# Designing an antibody Fv against AAR022Wp

The target is AAR022Wp from Saccharomycetaceae: MTEEPVTKKKRVEGRDGVRPSPTADEPGMPRSTLYISNLNDQVKISTLRTNLYLLFSTFGEVLRIAMSPKLRGQAFVVLSTVDEANLAMISLKDESFFGKPLRIQFSKSDMKEV

The starting Fv, numbered sequentially along each chain: VH: QVQLQESGPGLVKPSETLSLTCTVSGGSISDDYGWWGWIRQPPGKGLEWIGSILNEGITLYNPSLKSRVTISVDTSKNQFSLKMNSMTAADTAVYYCAREELLERRRRPGRPLFAFDYWGQGTLVTVSS VL: QSALTQPPSVSGAPGQRVAISCTGSSAINIGKGGVHWYQQLPRTAPKLLIYGNSDRPSGVPDRFSGSQSGTSASLVITGLQPEDEADYFCQSYDSRLGARVFGTGTKVTVL

Computed backbone of the complex, before any changes:
């Protein structure tokens, strides 16, 4: 029903100072940006973005979801606060998303916003 | 318009498993994005969220109940279900199914928010000793 | 027990104003996730009355209004009518539990 959510608040820099980080086992410093990996790349990016928006909107204000065809199975979700991001990570730990377990980490960059 | 109807047994023996089903009509679990939830209310008391499932199979549970609750979806029947193990007298309650939809803000700037905008009629489940 | 506290009851005569408070901690995320209000008429299911602190769904009279400040939210009913006699529940999210949390409930009695 709903296409990609539209928000008037765009607080993320262009291609952004944040690079995907595949270091899955190292916990990052708490940040308001989450790095999501192990997404089902057989699902369209637009569908993944919409469902990530719906899922993470439960835990806080989603400022941006960054996805690219060049970064298969990966996304960055920028939330308004570190507390919201931490809550999302705790709540979604080990949950299946489109048949694959979500891998969620704090972004390793010191970037405030993506 | 979306309608929800709970079905299942009204009487459960102690230590047995409760199994309830919510049938959705006027809408589609697979097409109408939202959280599909179960909430209960002991007689004369308040509301307790049990858990909710997002259409794509992600389930969130009340931590106090998580060890004995399973929520699932059958999209072919347009239903979602609750199973709750090890029932006791304390689990006697009216059980509601409900849809949590992402609603747009109208009066204030801000993000859309999930709220339980559709509820079933509720079904009383009594756990007899 | 719930981390969203409401008075157990309030009462008023027809035409009067009543207010119901809903108080939580910063862990409940009242300021960020918004507070929703549900009306539960006797022997019926809850009905969404207010969402996002102050928004009314279609069909809810404007004599129902909501607001939020800090860790507290309020539902106000003006022009109280006999059919407003019901239980009222606030709802938000508890970041300590990662869960949806309902308030303790308030019975409104119309005198």
């Amino acid at each position: 029903m709903t296409e990609e959510p539209v928000t008037k608040k765009k607080r993320v820099e262009g291609r952004d100072g944040v690079r995907p980080s595949p270091t899955a086992d190292e916990p990052g410093m708490p940040r308001s940006t989450l790095y999501i990996s192990n997404l089902n790349d057989q699902v369209k990016i637009s569908t993944l973005r919409t469902n990530l928006y719906l899922l993470f909107s439960t835990f806080g204000e989603v400022l941006r979801i960054a996805m690219s065809p060049k970064l298969r199975g990966q996304a960055f979700v920028v939330l308004s606060t570190v507390d919201e991001a931490n809550l999302a990570m705790i709540s979604l730990k080990d949950e299946s998303f489109f048949g694959k377990p979500l891998r969620i980490q704090f972004s390793k960059s010191d970037m405030k916003e993506v | 318009q979306v309608q929800l109807q709970e079905s299942g047994p009204g009487l459960v023996k102690p230590s047995e498993t409760l199994s309830l089903t919510c049938t959705v009509s006027g809408g589609s679990i697979s097409d109408d994005y939202g959280w599909w939830g179960w909430i209960r209310q002991p007689p004369g008391k308040g509301l307790e969220w049990i858990g909710s499932i997002l259409n794509e199979g992600i389930t969130l549970y009340n931590p106090s109940l998580k060890s004995r609750v399973t929520i699932s979806v059958d999209t072919s029947k347009n239903q979602f279900s609750l199973k709750m193990n090890s029932m006791t007298a304390a689990d006697t309650a009216v059980y509601y199914c409900a849809r949590e939809e992402l609603l747009e803000r109208r009066r204030r700037p801000g993000r859309p928010l999930f709220a339980f905008d559709y509820w079933g009629q509720g079904t009383l489940v009594t756990v007899s000793s | 027990q719930s981390a969203l506290t409401q008075p157990p009851s309030v009462s008023g005569a027809p035409g009067q104003r009543v207010a119901i408070s809903c108080t939580g901690s910063s862990a409940i995320n009242i300021g960020k996730g918004g507070v929703h209000w549900y009306q539960q008429l006797p022997r019926t299911a809850p009905k969404l009355l207010i969402y996002g602190n102050s928004d009314r769904p279609s069909g809810v009279p404007d004599r129902f209004s909501g607001s939020q400040s800090g860790t507290s939210a309020s539902l106000v009913i003006t022009g109280l009518q006999p059919e407003d006699e019901a239980d009222y529940f606030c709802q938000s999210y508890d970041s300590r539990l990662g869960a949806r949390v309902f308030g303790t409930g308030t019975k409104v009695t119309v005198l």

Every structure and binding effect described here is predicted by computation, and none has been measured.

## 1. What does VH Y33F/L102R do to the starting design?

The pair is predicted to impair binding relative to the start, which remains the incumbent, the best design so far. Y33F takes a hydroxyl off an aromatic ring in CDR-H1, while L102R puts a positive charge into the already arginine-rich CDR-H3. Neither design has a reliable placement on the target, so contacts cannot explain the decline.

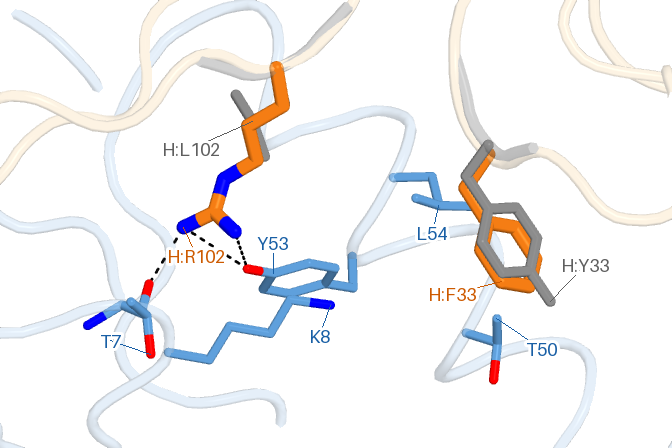
VH Y33F/L102R near target T50, Y53 and L54, with the old binder laid onto the new pose, old side chains in gray, new ones in orange and target residues in blue. The close-ups each come from a single predicted structure, whose polar contacts are dashed; only those that persist from model to model count as bonds in the text.

## 2. How does VH Y33N/I58F compare?

Predicted affinity is about the same, and the incumbent stays. CDR-H1 trades a ring for a small amide, and CDR-H2 trades a branched aliphatic side chain for a ring. The binding mode is still uncertain, and the replacements could be individually neutral or could cancel out.

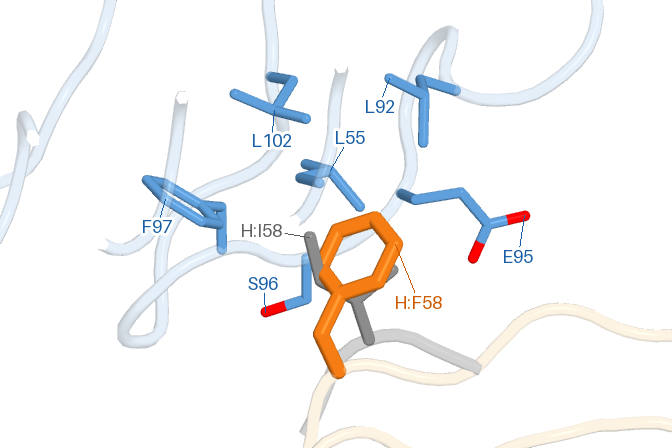
VH I58F with target L55, L92, E95, S96, F97 and L102.

## 3. What happens with VH L60D and VL G98R?

This variant is disfavored by the calculation and is dropped. It puts an acid in place of a CDR-H2 leucine and a long basic side chain in place of a flexible CDR-L3 glycine. Charges are costly to bury without a partner, but the model cannot place either design well enough to show whether that matters here.

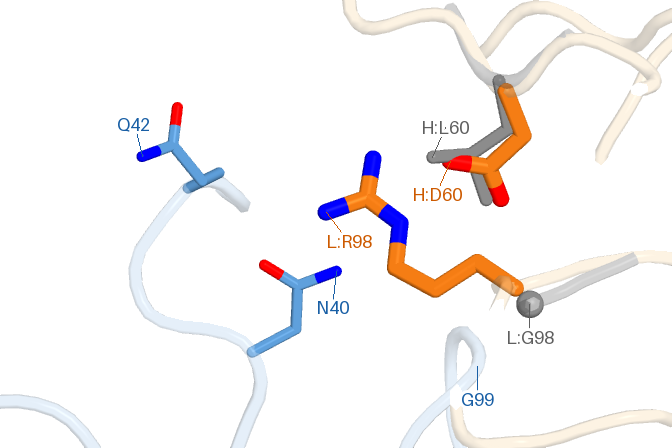
VH L60D and VL G98R near target N40, Q42 and G99, with the old binder laid onto the new pose.

## 4. What is the effect of VL R100L?

The replacement is expected to hurt, so the arginine stays. Leucine removes a positive charge from CDR-L3 and adds hydrophobic surface. With no trustworthy complex before or after, the cause is unknown.

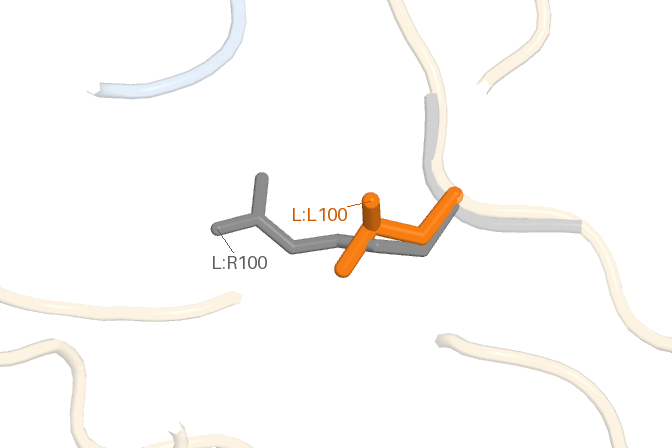
VL R100L with the old binder laid onto the new pose and no target residue close enough to draw.

## 5. How does VH W35Q/L102I fare?

Predicted affinity falls, and the starting design is kept. W35Q exchanges a broad indole in CDR-H1 for a flexible amide, while L102I moves a branch point in a CDR-H3 side chain. The first is the more drastic chemical change, but the variant does not separate them, and its position on the target is unresolved.

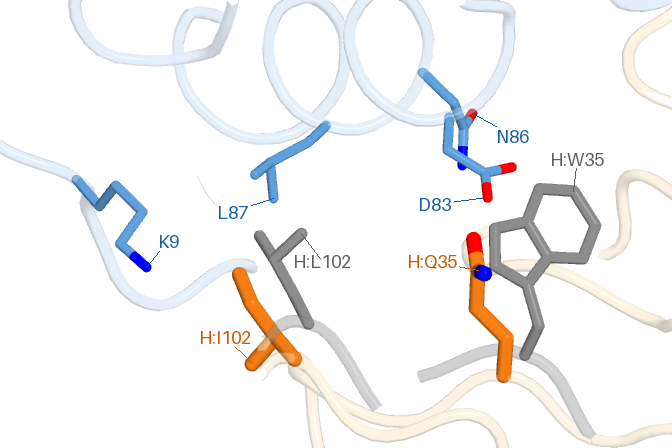
VH W35Q/L102I near target K9, D83, N86 and L87, with the old binder laid onto the new pose.

## 6. What comes of VH G57L/L60H?

The combination is predicted to be damaging and is discarded. Both replacements lie in CDR-H2, where one adds bulk at a glycine and the other turns a leucine into a polar ring. No dependable contacts are available to explain the result.

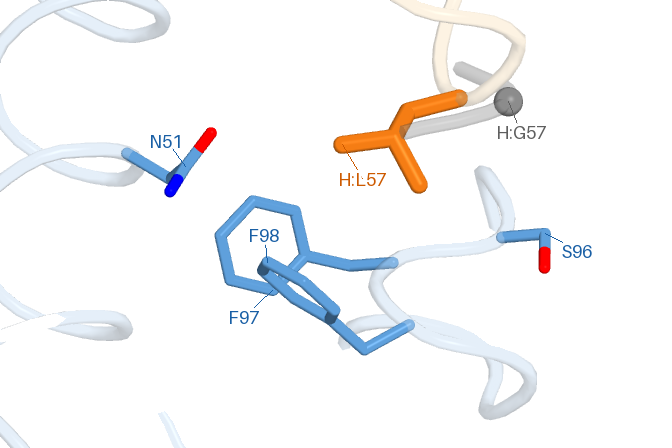
VH G57L with target N51, S96, F97 and F98.

## 7. What about VH Y33F with VL G98D?

The calculation disfavors this pairing, leaving the incumbent in place. CDR-H1 again loses its tyrosine hydroxyl, and the CDR-L3 glycine becomes an acid. VH Y33F and changes at VL G98 have each appeared twice in disfavored variants, but never alone or in a well-defined complex, so neither can be blamed.

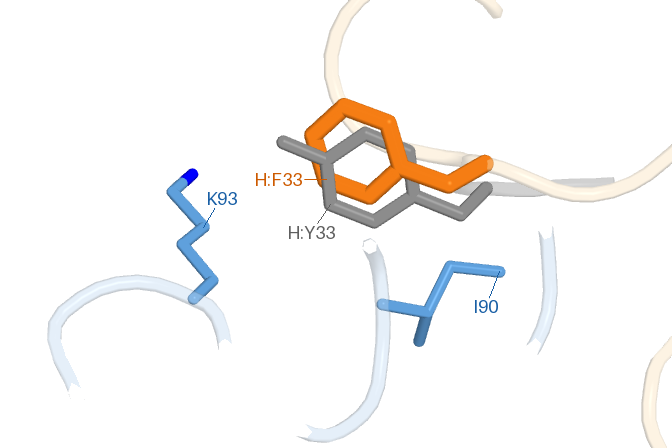
VH Y33F near target I90 and K93, with the old binder laid onto the new pose.

## 8. What does VH E104Q change?

It is predicted to improve binding, and the variant becomes the incumbent. Glutamine keeps roughly the shape of this CDR-H3 glutamate while removing its charge. The model now settles on a binding mode, yet VH Q104 makes no consistent contact with the target. The benefit may be indirect, perhaps through the conformation or charge balance of the loop.

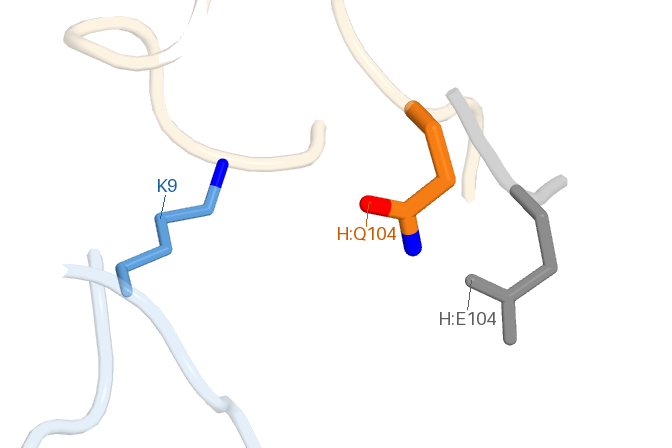
VH E104Q with target K9.

## 9. What follows from VH G57A with VL K32R?

Predicted affinity rises sharply, and both replacements are carried forward. In CDR-H2, VH G57 formed a backbone-to-backbone hydrogen bond with target F98. Alanine preserves that bond and also nestles against target N51, F97 and F98. Nearby, VH N55 gains a hydrogen bond to target N51.

In CDR-L1, VL K32 had no lasting contact, and the arginine only grazes target D83. The contacts suggest that the added methyl group at VH 57 fills a small space beside the aromatic rings without disturbing the backbone pairing. That is an inference, since neither replacement is tested alone.

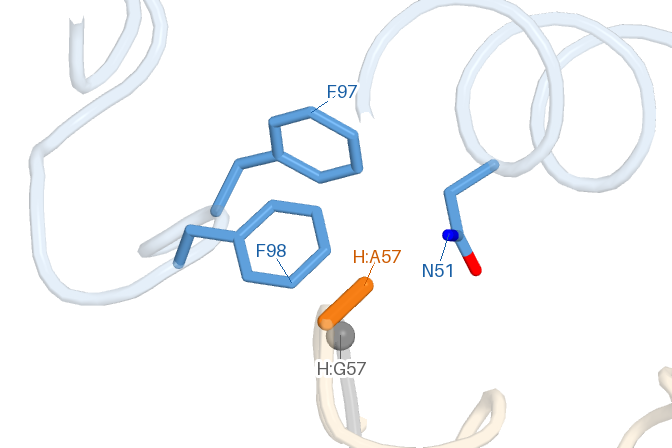
VH G57A with target N51, F97 and F98.

## 10. Does VL S95T make a difference?

It is predicted to be tolerated, with no clear gain, so serine is retained. This CDR-L3 serine only brushes L87 on a target helix, whereas threonine, with its extra methyl group, rests against it. A closer contact does not necessarily raise predicted affinity.

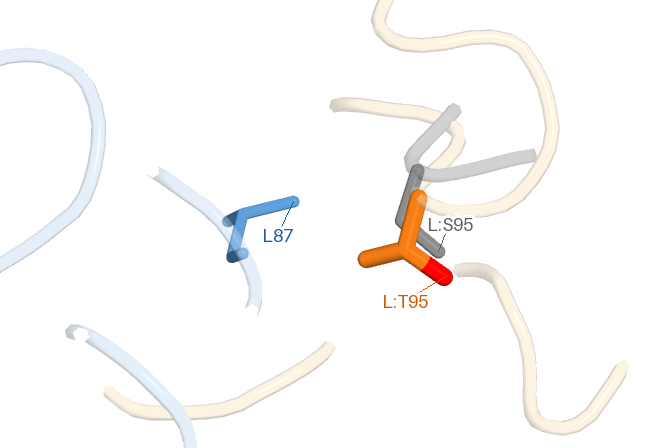
VL S95T with target L87.

## 11. How do VH W35F and VL Y93F perform together?

Predicted binding is essentially unchanged, and neither replacement is adopted. VH W35 in CDR-H1 lies against target L55 and hydrogen-bonds to target T58. Phenylalanine touches both but lacks the indole NH needed for that bond. In CDR-L3, VL Y93 had no stable contact, while F93 reaches target T58 and F59.

Elsewhere, VH L54 picks up target N51 and VH L60 loses target L92. Gains and losses may be offsetting each other.

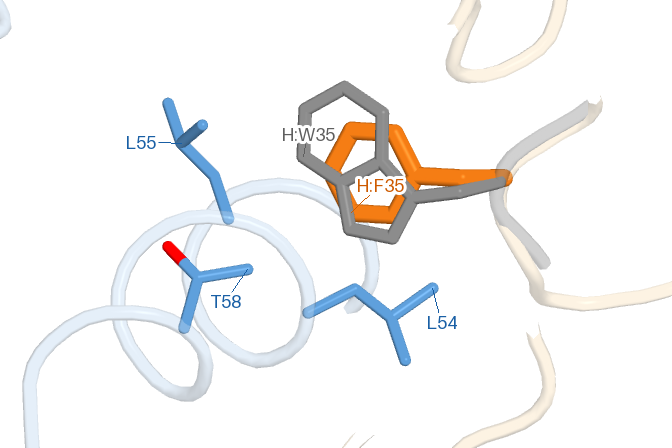
VH W35F with target L54, L55 and T58, the old binder laid onto the new pose.

## 12. And if VL Y93F is paired with VH Y33N?

This pair is predicted to be advantageous and becomes the incumbent. VL F93 again meets target T58 and F59, this time with VH W35 still in place. A ring without a hydroxyl plausibly suits this largely nonpolar patch of helix.

At VH 33, tyrosine covered target T50 and L54, and the smaller asparagine keeps only L54. The backbone of VL G98 gains a hydrogen bond to target S91, while VH I58 loses contact with target S96. Each replacement has previously appeared in a neutral pair, so the predicted gain belongs to the combination.

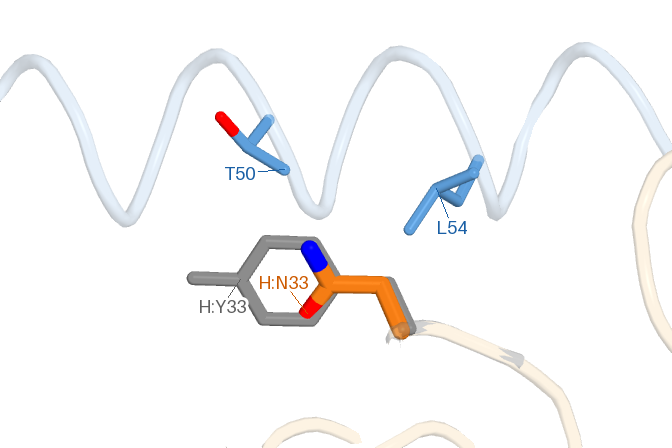
VH Y33N with target T50 and L54.

## 13. How does the interface respond to VH E56I/A57Q?

Predicted affinity falls steeply, and the variant is rejected. In CDR-H2, VH E56 only skimmed target F98, and isoleucine now presses against target F97 and F98. However, VH Q57 keeps none of the alanine's contacts with target N51, F97 and F98, including the backbone hydrogen bond.

The Fv shifts on the target. VH L54 loses target L54 and L55, and VH N55 loses its bond to target N51. New contacts from VH L60 to target F59 and from VL F93 to target L87 evidently do not compensate.

A likely reading is that VH 57 has room only for a small side chain. The leucine in variant 6 fits that idea, although both larger residues came with a second replacement.

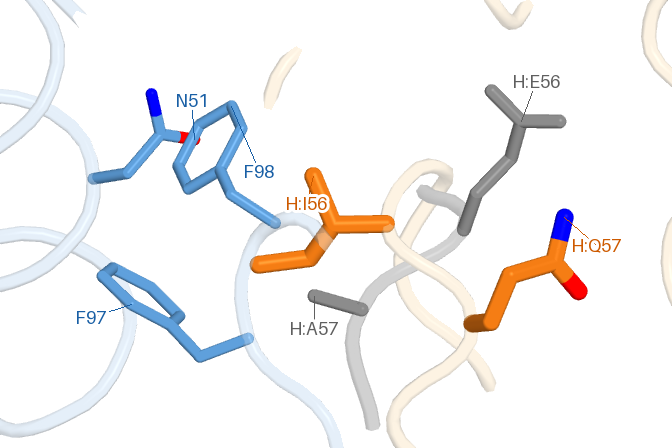
VH E56I/A57Q with target N51, F97 and F98, the old binder laid onto the new pose.

## 14. What does VH I58Y do?

It is predicted to impair binding, so isoleucine stays. VH I58 in CDR-H2 bridges L55 on a target helix and F97 on a target strand. Tyrosine keeps L55 but gives up F97, instead touching and hydrogen-bonding to target E95.

The effects spread. VH W35 loses its bond to target T58, VH L60 loses target L92, VH N33 moves from target L54 to T50, and VH L54 gains target N51. The new polar bond seems not to repay the disturbed hydrophobic fit. Phenylalanine here was part of neutral variant 2, but that complex was too uncertain to show whether a ring can fit.

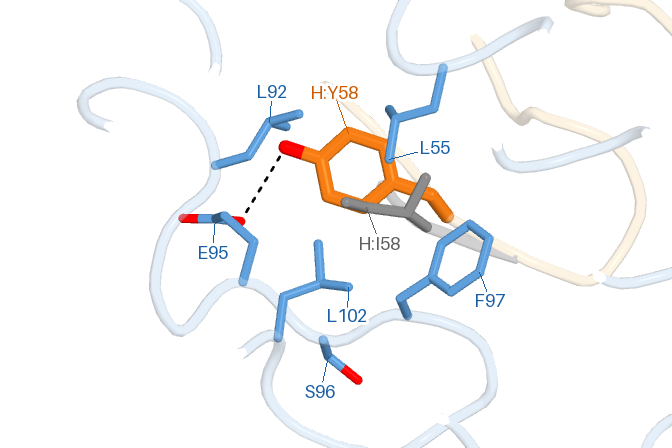
VH I58Y with target L55, L92, E95, S96, F97 and L102.

## 15. What is the result of VH F114L?

The replacement is expected to hurt, and the incumbent stands. VH F114 in CDR-H3 spans target L54, S57 and T58, whereas leucine reaches only T58. The hydrogen bond from VH W35 moves from target T58 to the backbone of target L54, and VL G98 loses its bond to target S91. VH N33 and L54 gain target T50 and N51, respectively.

Hydrophobicity alone appears insufficient here. The broad ring probably covers the helix face in a way that leucine cannot.

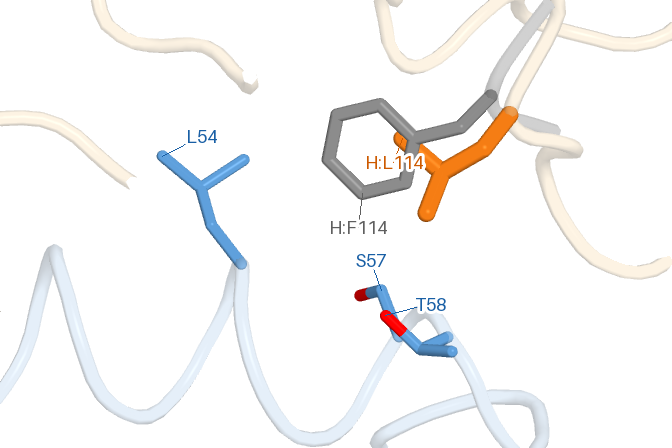
VH F114L with target L54, S57 and T58.

## The best design and what the target wants

Variant 12 is the best overall, carrying VH Y33N/G57A/E104Q and VL K32R/Y93F. It is predicted to bind far better than the start, and its interface is modelled with confidence.

Its sequence is: VH: QVQLQESGPGLVKPSETLSLTCTVSGGSISDDNGWWGWIRQPPGKGLEWIGSILNEAITLYNPSLKSRVTISVDTSKNQFSLKMNSMTAADTAVYYCAREELLQRRRRPGRPLFAFDYWGQGTLVTVSS VL: QSALTQPPSVSGAPGQRVAISCTGSSAINIGRGGVHWYQQLPRTAPKLLIYGNSDRPSGVPDRFSGSQSGTSASLVITGLQPEDEADYFCQSFDSRLGARVFGTGTKVTVL

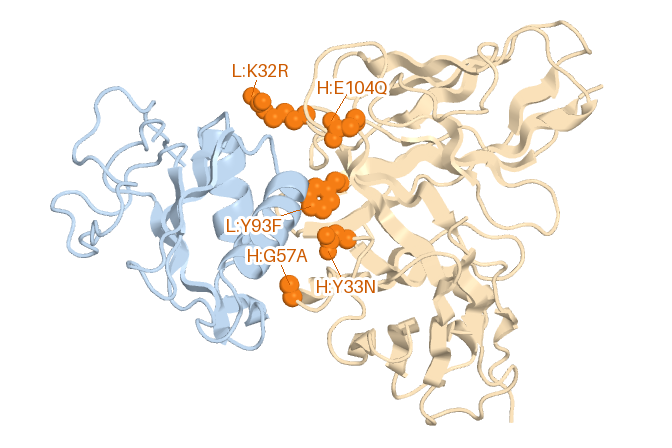
The final complex, with the target in pale blue, the binder in pale orange and the side chains that differ from the start as orange spheres.

The predictions favor hydrophobic coverage of the target's helical face around L54, L55, T58 and F59. VH F114 supplies a ring that leucine does not replace well, joined by VH W35, VH L54 and VL F93. VH L102 extends the coverage to target Y53 and S57. At target F97 and F98, the favored arrangement is a small alanine at VH 57, with its backbone bond to F98 intact, next to a branched aliphatic residue at VH 58.

Polar contacts surround this core in the model. VH N55 bonds to target N51, VH W35 to target T58, and the VL G98 backbone to target S91. VH R111 bonds to the backbone of target S57 and G60, and framework VH K66 forms a salt bridge with target E95. None of these residues is tested alone, so their individual worth is uncertain. At VH 104, neutral glutamine is favored over glutamate despite making no steady contact.

The calculations argue against tyrosine at VH 58, leucine at VH 114 or VL 100 and, less directly, bulk at VH 57. They favor preserving the fit across the helix and the F97–F98 patch over adding a contact that displaces it.